User: The target is a bacterial PaaI family thioesterase: MDVRTHRAIDHQRCGTPESVGEGTASVSLVPDPRMAADEHGLVHGGFVFGLADHAAMLAINEPTVVLGSAQVRLTAPVRVGQRLLATATLAERTGKRHEVDVEVRAGDTVVLTGRMTCFVPPRHVLASKTPNAPKEDTP

The starting binder is a nanobody: QVQLVESGGGLVQAGGSLRLSCAASGSISNVLAMGWYRQAPGKQRELVAAIFKLGSIVYADSVKGRFTLSRDNAKNTVYLQMNSLKPEDTAVYYCNVLIGPFYWGQGTQVTVSS

Here is the predicted structure of the unmutated complex.
């Protein structure tokens, strides 16, 4: 499995890659109490979204990929301890823009569906187009 | 300051049972959850079971139906009853509490022989 993006991501909060293929990926997570929204163990929806986004980034798997926008539905609640599997499939590619379909399941229950609009710029979004020259500390 | 005292690990044959205990003391009035994680060699530490302050109990899918978490509130102690043990359950088991960050016990080895 050749992971080329998001290599510094926290697997415990954002999931562990299970598969990466051409235009496909899956990522798994077992949420723990740090991800609970309340004392009933309801998982905060942001972690379910983050898991789906991680899968979408891996479905493209380019070093410079970034998320531009997303449309998602959270279709069922998630409890701490439930194993989640996010799957992502590249649906469309137009220039730098990539549309990725995502789904997250807890067993047989769909807990999130959506589509991620992602971009693959020619260089990292935090890199300048003209790299800064080293500063001179000499008088 | 939080202190966690674990006990109950050991060597057991597949199909057997063990009971782990963990007593918490110190600055524990703000504990949100208390429970158990485990780490097998070469693997990430993973949730086994946790009990929230108000009594809700959650289990990892891999141990549901075989492991039971319980709590004695008067002693601030949680117990993990592990039944139908499998070689895959072999790991160091860590008690933990969630206050904001996690706090960890020293860990106790559970070894399940085939």
């Amino acid at each position: 499995m050749d992971v080329r993006t998001h290599r510094a991501i926290d697997h415990q909060r954002c999931g562990t890659p299970e598969s990466v293929g051409e235009g496909t990926a899956s990522v798994s997570l077992v949420p723990d109490p740090r991800m609970a929204a309340d004392e009933h163990g309801l998982v905060h929806g942001g972690f379910v979204f983050g898991l789906a986004d991680h899968a979408a980034m891996l479905a493209i798997n380019e070093p410079t990929v970034v998320l531009g926008s997303a449309q998602v539905r959270l279709t069922a609640p998630v409890r701490v301890g439930q194993r989640l599997l996010a799957t992502a499939t590249l649906a469309e590619r137009t220039g730098k823009r990539h549309e990725v379909d995502v789904e997250v399941r807890a067993g047989d229950t769909v807990v999130l569906t959506g589509r991620m609009t992602c971009f693959v710029p020619p260089r990292h979004v935090l890199a300048s187009k003209t790299p800064n020259a080293p500063k001179e500390d000499t008088p | 300051q939080v202190q966690l005292v674990e006990s109950g690990g050991g060597l057991v044959q597949a199909g057997g049972s063990l009971r782990l205990s963990c007593a918490a003391s110190g600055s524990i009035s703000n504990v949100l959850a208390m429970g158990w994680y485990r780490q097998a060699p070469g693997k990430q530490r993973e949730l086994v079971a946790a009990i929230f302050k108000l009594g809700s109990i959650v289990y990892a899918d891999s141990v549901k139906g075989r492991f039971t978490l319980s709590r004695d509130n008067a002693k601030n102690t949680v117990y993990l009853q592990m039944n139908s043990l499998k070689p895959e359950d072999t790991a160091v088991y860590y008690c933990n509490v969630l206050i904001g960050p996690f706090y960890w016990g020293q860990g106790t080895q559970v070894t399940v022989s085939s």

Where do they meet?

Expert: All structures and binding outcomes here are computed rather than measured. Numbering runs sequentially along each chain, without an antibody scheme. The nanobody covers the target's helical Pro33 and Arg34 and loop residues around Asp32, Glu39 and Val80. CDR2 supplies Phe52, Leu54 and Val58, CDR1 supplies Ala33, and CDR3 supplies Leu98 and Phe102. Framework residues Tyr37, Leu47 and Asp61 also take part.

User: Is F52W worth trying in the binder?

Expert: Probably not; binding is predicted to fall sharply. Phe52 rests against the target's Pro33, Ala36, Glu39 and Gly41. With tryptophan, no reliable pose emerges, perhaps because the larger ring does not fit.

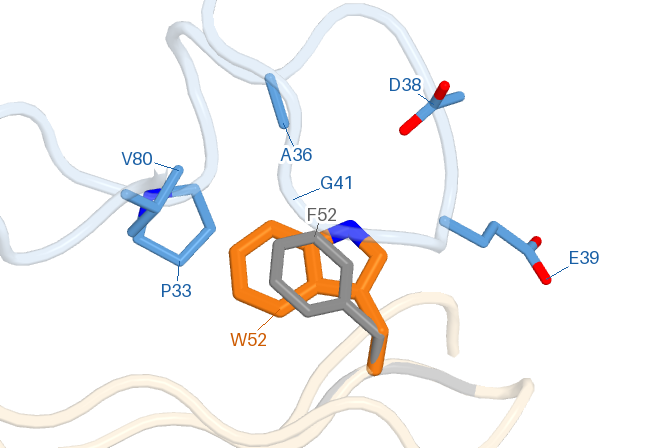
F52W overlaid on the earlier pose near Pro33, Ala36 and Glu39, with the old side chain gray, the new one orange and target residues blue. These views use one predicted model apiece and draw its polar contacts as dashes; only those that persist from model to model count as bonds in the text.

User: Should Y59T go into affinity maturation?

Expert: It is optional; predicted binding seems unaffected. Tyr59 only grazes the target's Val80 and Gly81, and threonine grazes Gly81, so the ring apparently adds little. The starting design stays.

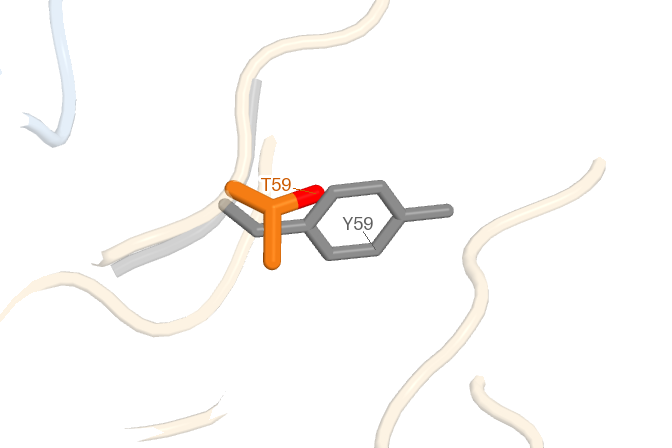
Y59T, with no target residue close enough to draw.

User: What is the impact of F52Y/F102E?

Expert: Predicted binding drops steeply, with no dependable pose. Position 52 gains a hydroxyl, while a negative charge replaces the ring lying against the target's Asp32 and Arg34. Either could be responsible.

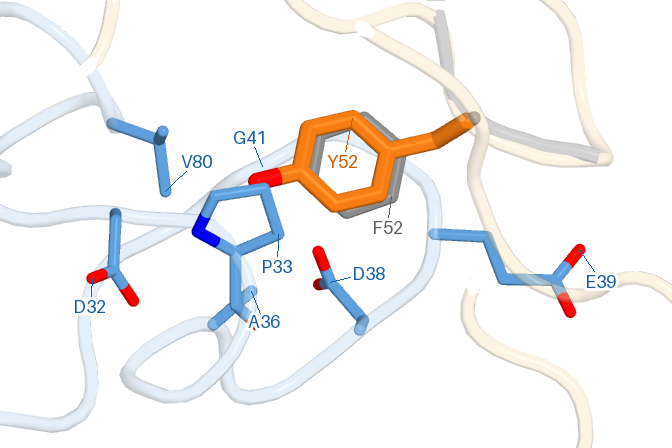
F52Y overlaid on the earlier pose near Pro33, Ala36 and Glu39.

User: Is F52Y/S56K deleterious?

Expert: Yes, severely, in the prediction, and the complex is again uncertain. Ser56 only brushes the target's Glu39 and His40. Both tyrosine variants fare badly, which casts suspicion on the hydroxyl without isolating it.

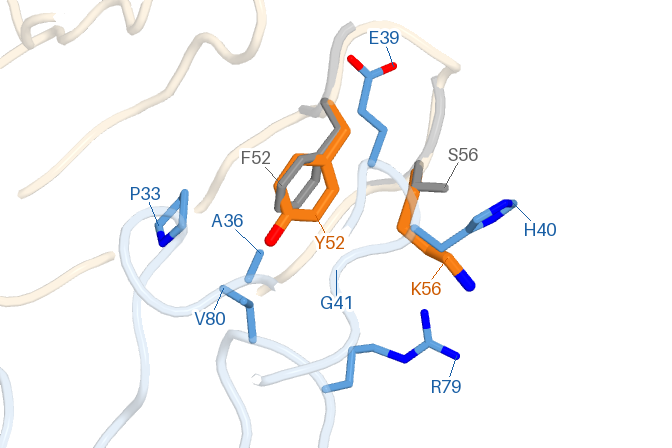
F52Y/S56K overlaid on the earlier pose near Pro33, Glu39 and His40.

User: Is binding worse or better with S56D/V58G?

Expert: Far better, as modelled. Asp56 lies against the target's His40 and hydrogen-bonds to it. Gly58 gives up valine's contact with Arg79 and only skims Val80. Binder Phe52 now also reaches His40 and Val80, and Lys53 forms a salt bridge with Glu39. Removing bulk may let CDR2 settle closer, though neither substitution is tested alone. Both carry forward in the best design so far.

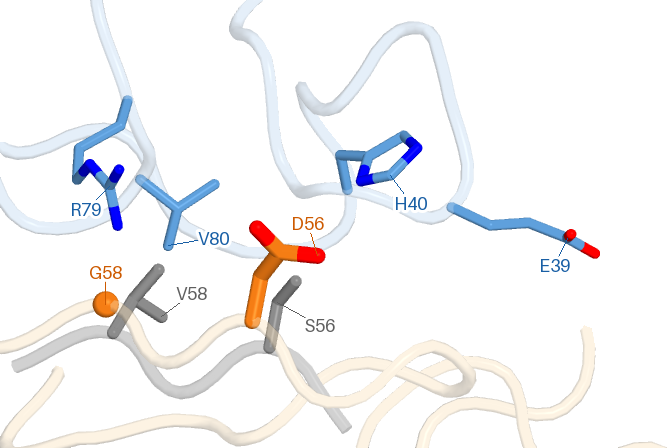
S56D/V58G with Glu39, His40, Arg79 and Val80.

User: Does D56E/G58I give a stronger binder, a weaker one or no change?

Expert: A much weaker one is predicted, with no credible pose. Glutamate's extra length may spoil the hydrogen bond to the target's His40, or isoleucine may crowd Val80.

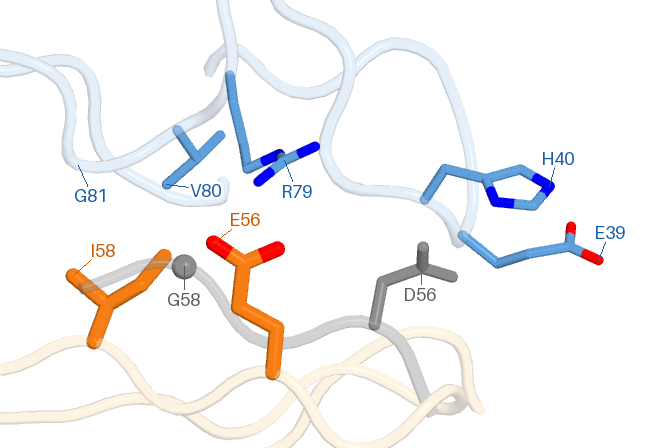
D56E/G58I with His40, Arg79 and Val80.

User: Is L54Y worth making?

Expert: Probably, yes; a gain in binding is predicted. Tyrosine keeps leucine's contacts with the target's Glu39 and His40 and adds a hydrogen bond to Glu39, while binder Lys53 nestles against that glutamate. A large side chain with a polar tip seems to suit this polar loop. Tyr54 joins the best design so far.

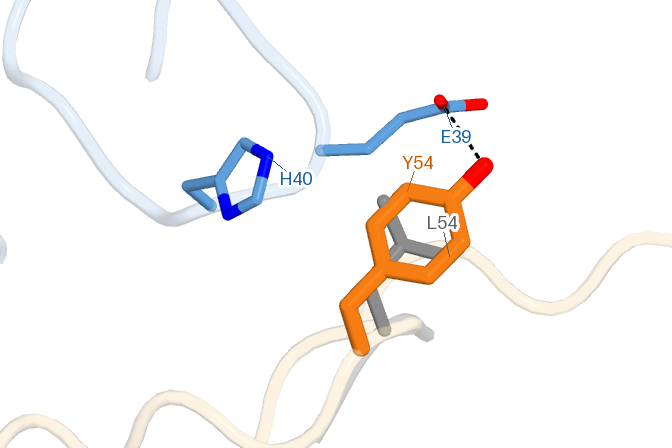
L54Y with Glu39 and His40.

User: Should I57V be included?

Expert: It is optional, with predicted binding about the same. Ile57 has little contact with the target's Arg79. Val57 makes a backbone hydrogen bond to it, and binder Leu98 touches Arg34, but these bring no evident benefit. Ile57 stays.

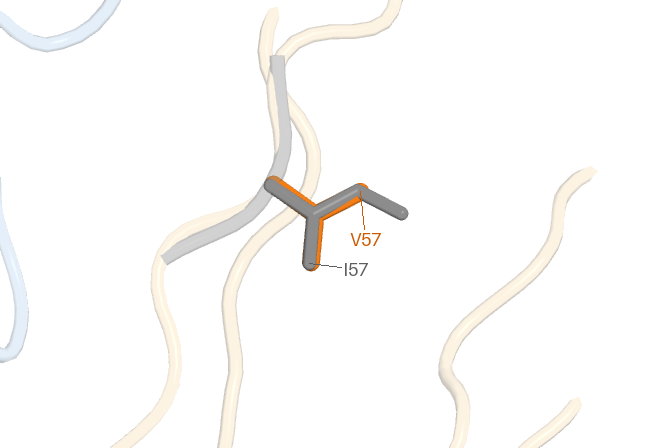
I57V, with no target residue near enough to show.

User: How does Y54D affect binding strength?

Expert: It is predicted to decrease greatly. Aspartate hydrogen-bonds to the target's His40 but loses tyrosine's contacts with Glu39, and binder Ala33 leaves Pro33. Repulsion between the aspartate and Glu39 is a plausible cause.

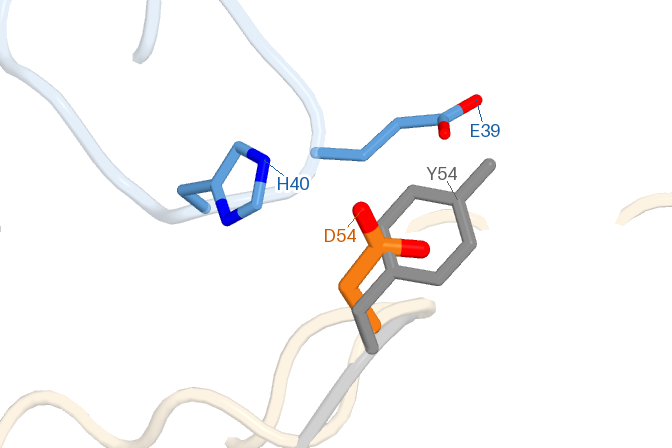
Y54D with Glu39 and His40.

User: Is D56M harmful to binding?

Expert: Yes, the predicted loss is large. Methionine abandons the target's His40 and lies against Gly41 and Arg79. Binder Asp61 loses its hydrogen bond to the Arg83 backbone, although Arg45 gains a backbone bond with the target's Gln12. This single substitution suggests that aspartate's bond to His40 matters.

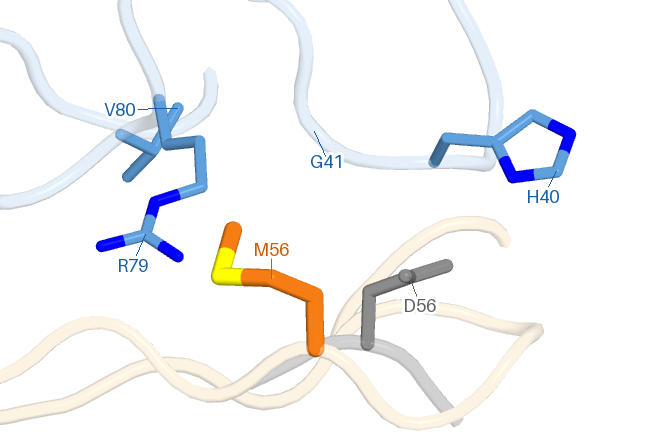
D56M with His40, Gly41 and Arg79.

User: Is binding worse or better with K53Y?

Expert: Worse, by prediction. Tyrosine still touches the target's Glu39 and bonds to it backbone to backbone, but the salt bridge disappears, as does binder Tyr54's hydrogen bond. Positive charge seems useful here.

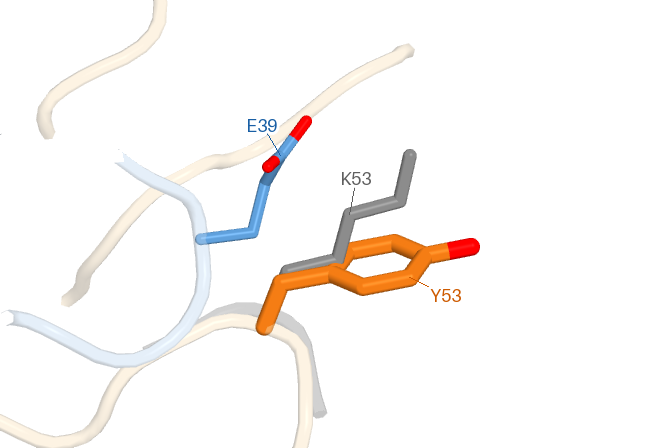
K53Y with Glu39.

User: Where does G58W/Y59K fall: stronger, weaker or unchanged?

Expert: Much weaker in the model, which finds no convincing pose. Both original residues sit lightly against the target's Val80 loop. Tryptophan may be too bulky for a space that held glycine, but lysine could contribute too.

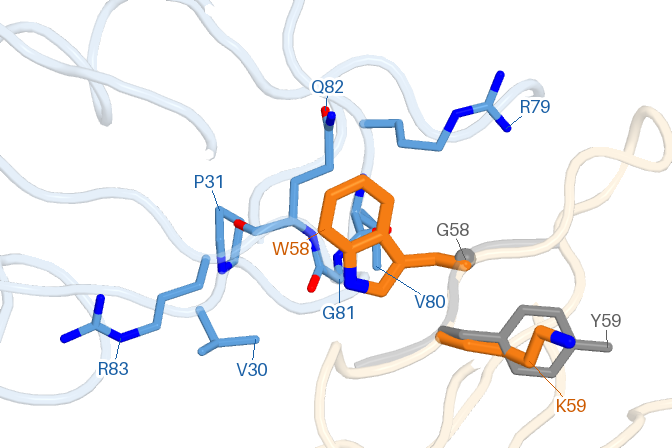
G58W/Y59K overlaid on the earlier pose near Val80, Gly81 and Gln82.

User: Would F52G/F102E be worthwhile?

Expert: Probably not; a steep fall in binding is expected, and the pose is unresolved. Glycine removes the ring spanning the target's Pro33, the loop after it and Val80. Glutamate removes another beside Pro33 and Arg34. Either loss of packing could explain it.

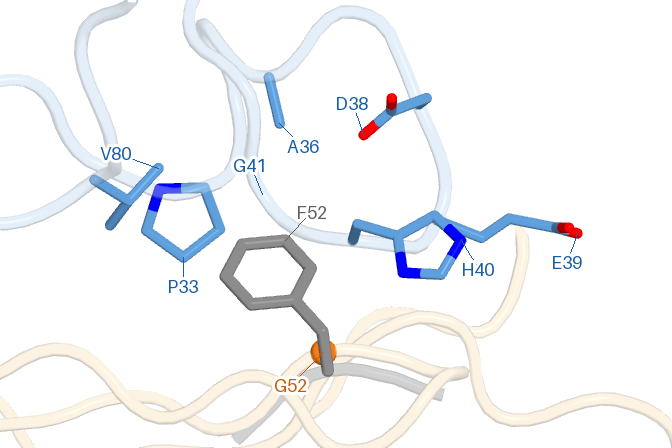
F52G overlaid on the earlier pose near Pro33, His40 and Val80.

User: Should G58Y/L98F go into maturation?

Expert: No; it seems to undermine predicted binding badly, leaving no reliable pose. Tyrosine adds bulk beside the target's Val80, and phenylalanine enlarges a side chain already against Pro33. Crowding is possible at either spot.

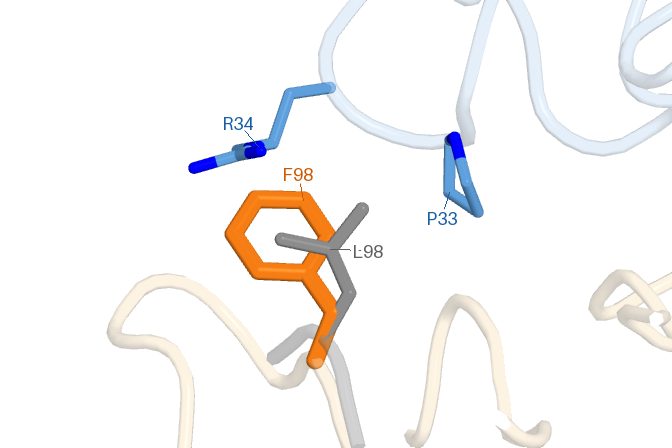
L98F overlaid on the earlier pose near Pro33 and Arg34.

User: What does F52H do to binding?

Expert: Predicted strength decreases sharply, and the binder cannot be placed with confidence. Histidine is aromatic but smaller and more polar than phenylalanine, so it may pack poorly among the target's Pro33, Ala36 and Val80.

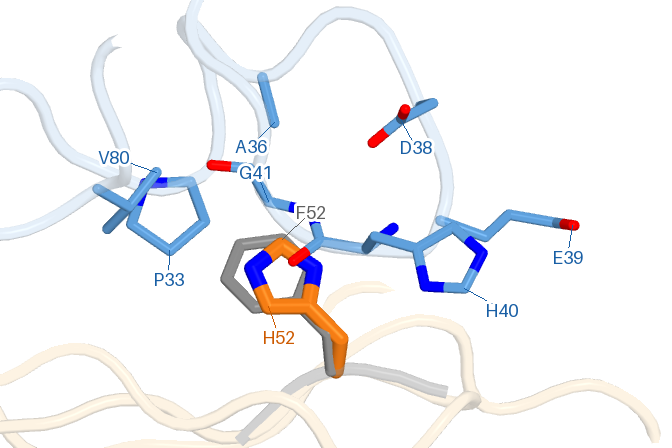
F52H overlaid on the earlier pose near Pro33, Ala36 and Val80.

User: Is F52L/L98N deleterious?

Expert: Yes, strongly so in the prediction, with no trustworthy pose. Leucine keeps position 52 hydrophobic but lacks the flat ring, while asparagine puts a polar group by the target's Pro33. Their effects cannot be separated.

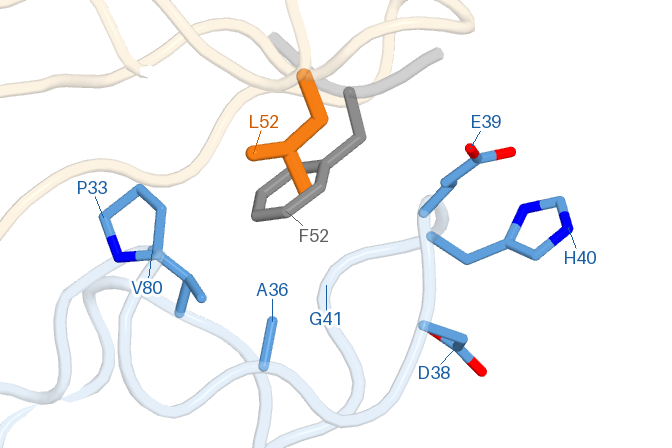
F52L with Pro33, Ala36, His40 and Val80.

User: Is binding worse or better with Y54R/Y59T?

Expert: Better, as computed. Arg54 keeps contact with the target's Glu39 and His40, and its hydrogen bond to Glu39 runs between backbones. Its charge may complement that glutamate, although no salt bridge appears. Thr59 stays peripheral. Binder Asp61 regains a backbone bond with Gly81 and touches Gln82, while Leu98 reaches Arg34.

Y59T alone was neutral in the starting design, which points to arginine without proving it. Both enter the best design so far.

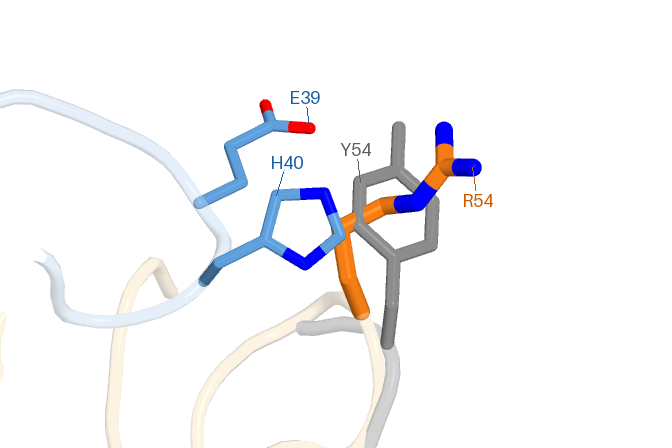
Y54R with Glu39 and His40.

User: Is A50L/T59P stronger, weaker or no different?

Expert: Far weaker, by prediction, with no settled pose. Ala50 only brushes the target's Pro33, as Thr59 does Val80 and Gly81. Leucine may overfill the gap, or proline may distort the binder's backbone.

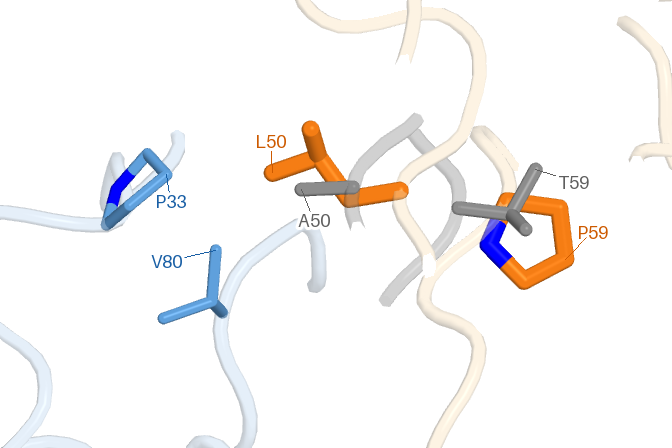
A50L/T59P with Pro33 and Val80.

User: Which design comes out best overall?

Expert: The one carrying L54R/S56D/V58G/Y59T, which has a confidently modelled interface and is predicted to bind far better than the start.

Its sequence is: QVQLVESGGGLVQAGGSLRLSCAASGSISNVLAMGWYRQAPGKQRELVAAIFKRGDIGTADSVKGRFTLSRDNAKNTVYLQMNSLKPEDTAVYYCNVLIGPFYWGQGTQVTVSS

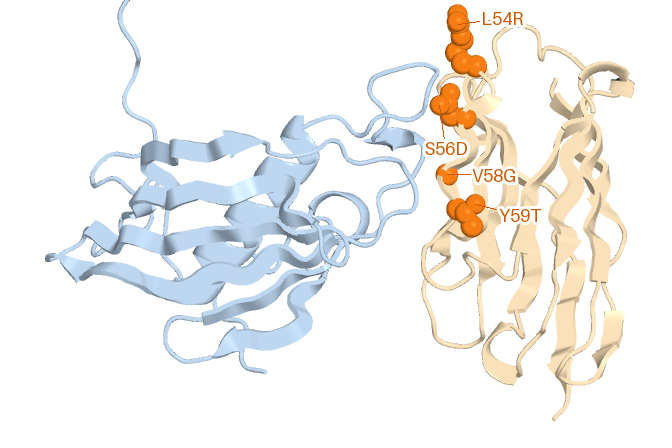
The final complex, with the target pale blue, the binder pale orange and side chains that differ from the start as orange spheres.

User: What does this target want from a binder?

Expert: The predictions favor phenylalanine at binder position 52, packed among the target's Pro33, Ala36, Glu39 to Gly41 and Val80. Every variant replacing it loses its pose. Around Glu39, they favor lysine at 53 for a salt bridge and a large side chain that can donate hydrogen bonds at 54, arginine or tyrosine. They also favor aspartate at 56, bonded to His40, together with glycine at 58. Position 57 tolerates valine, and 59 accepts threonine.

The binder's Leu98 and Phe102 cover Pro33 and Arg34 and are best kept, though they are only ever changed in pairs with other positions. Binder Tyr37 and Asp61 hydrogen-bond to Asp32 and the Gly81 and Arg83 backbone, respectively, but are untested.

The predictions argue against replacing Phe52, removing the charge at 53, and placing aspartate at 54 or methionine at 56. Bulk at 50 or 58 and proline at 59 also look risky, on evidence from paired substitutions only.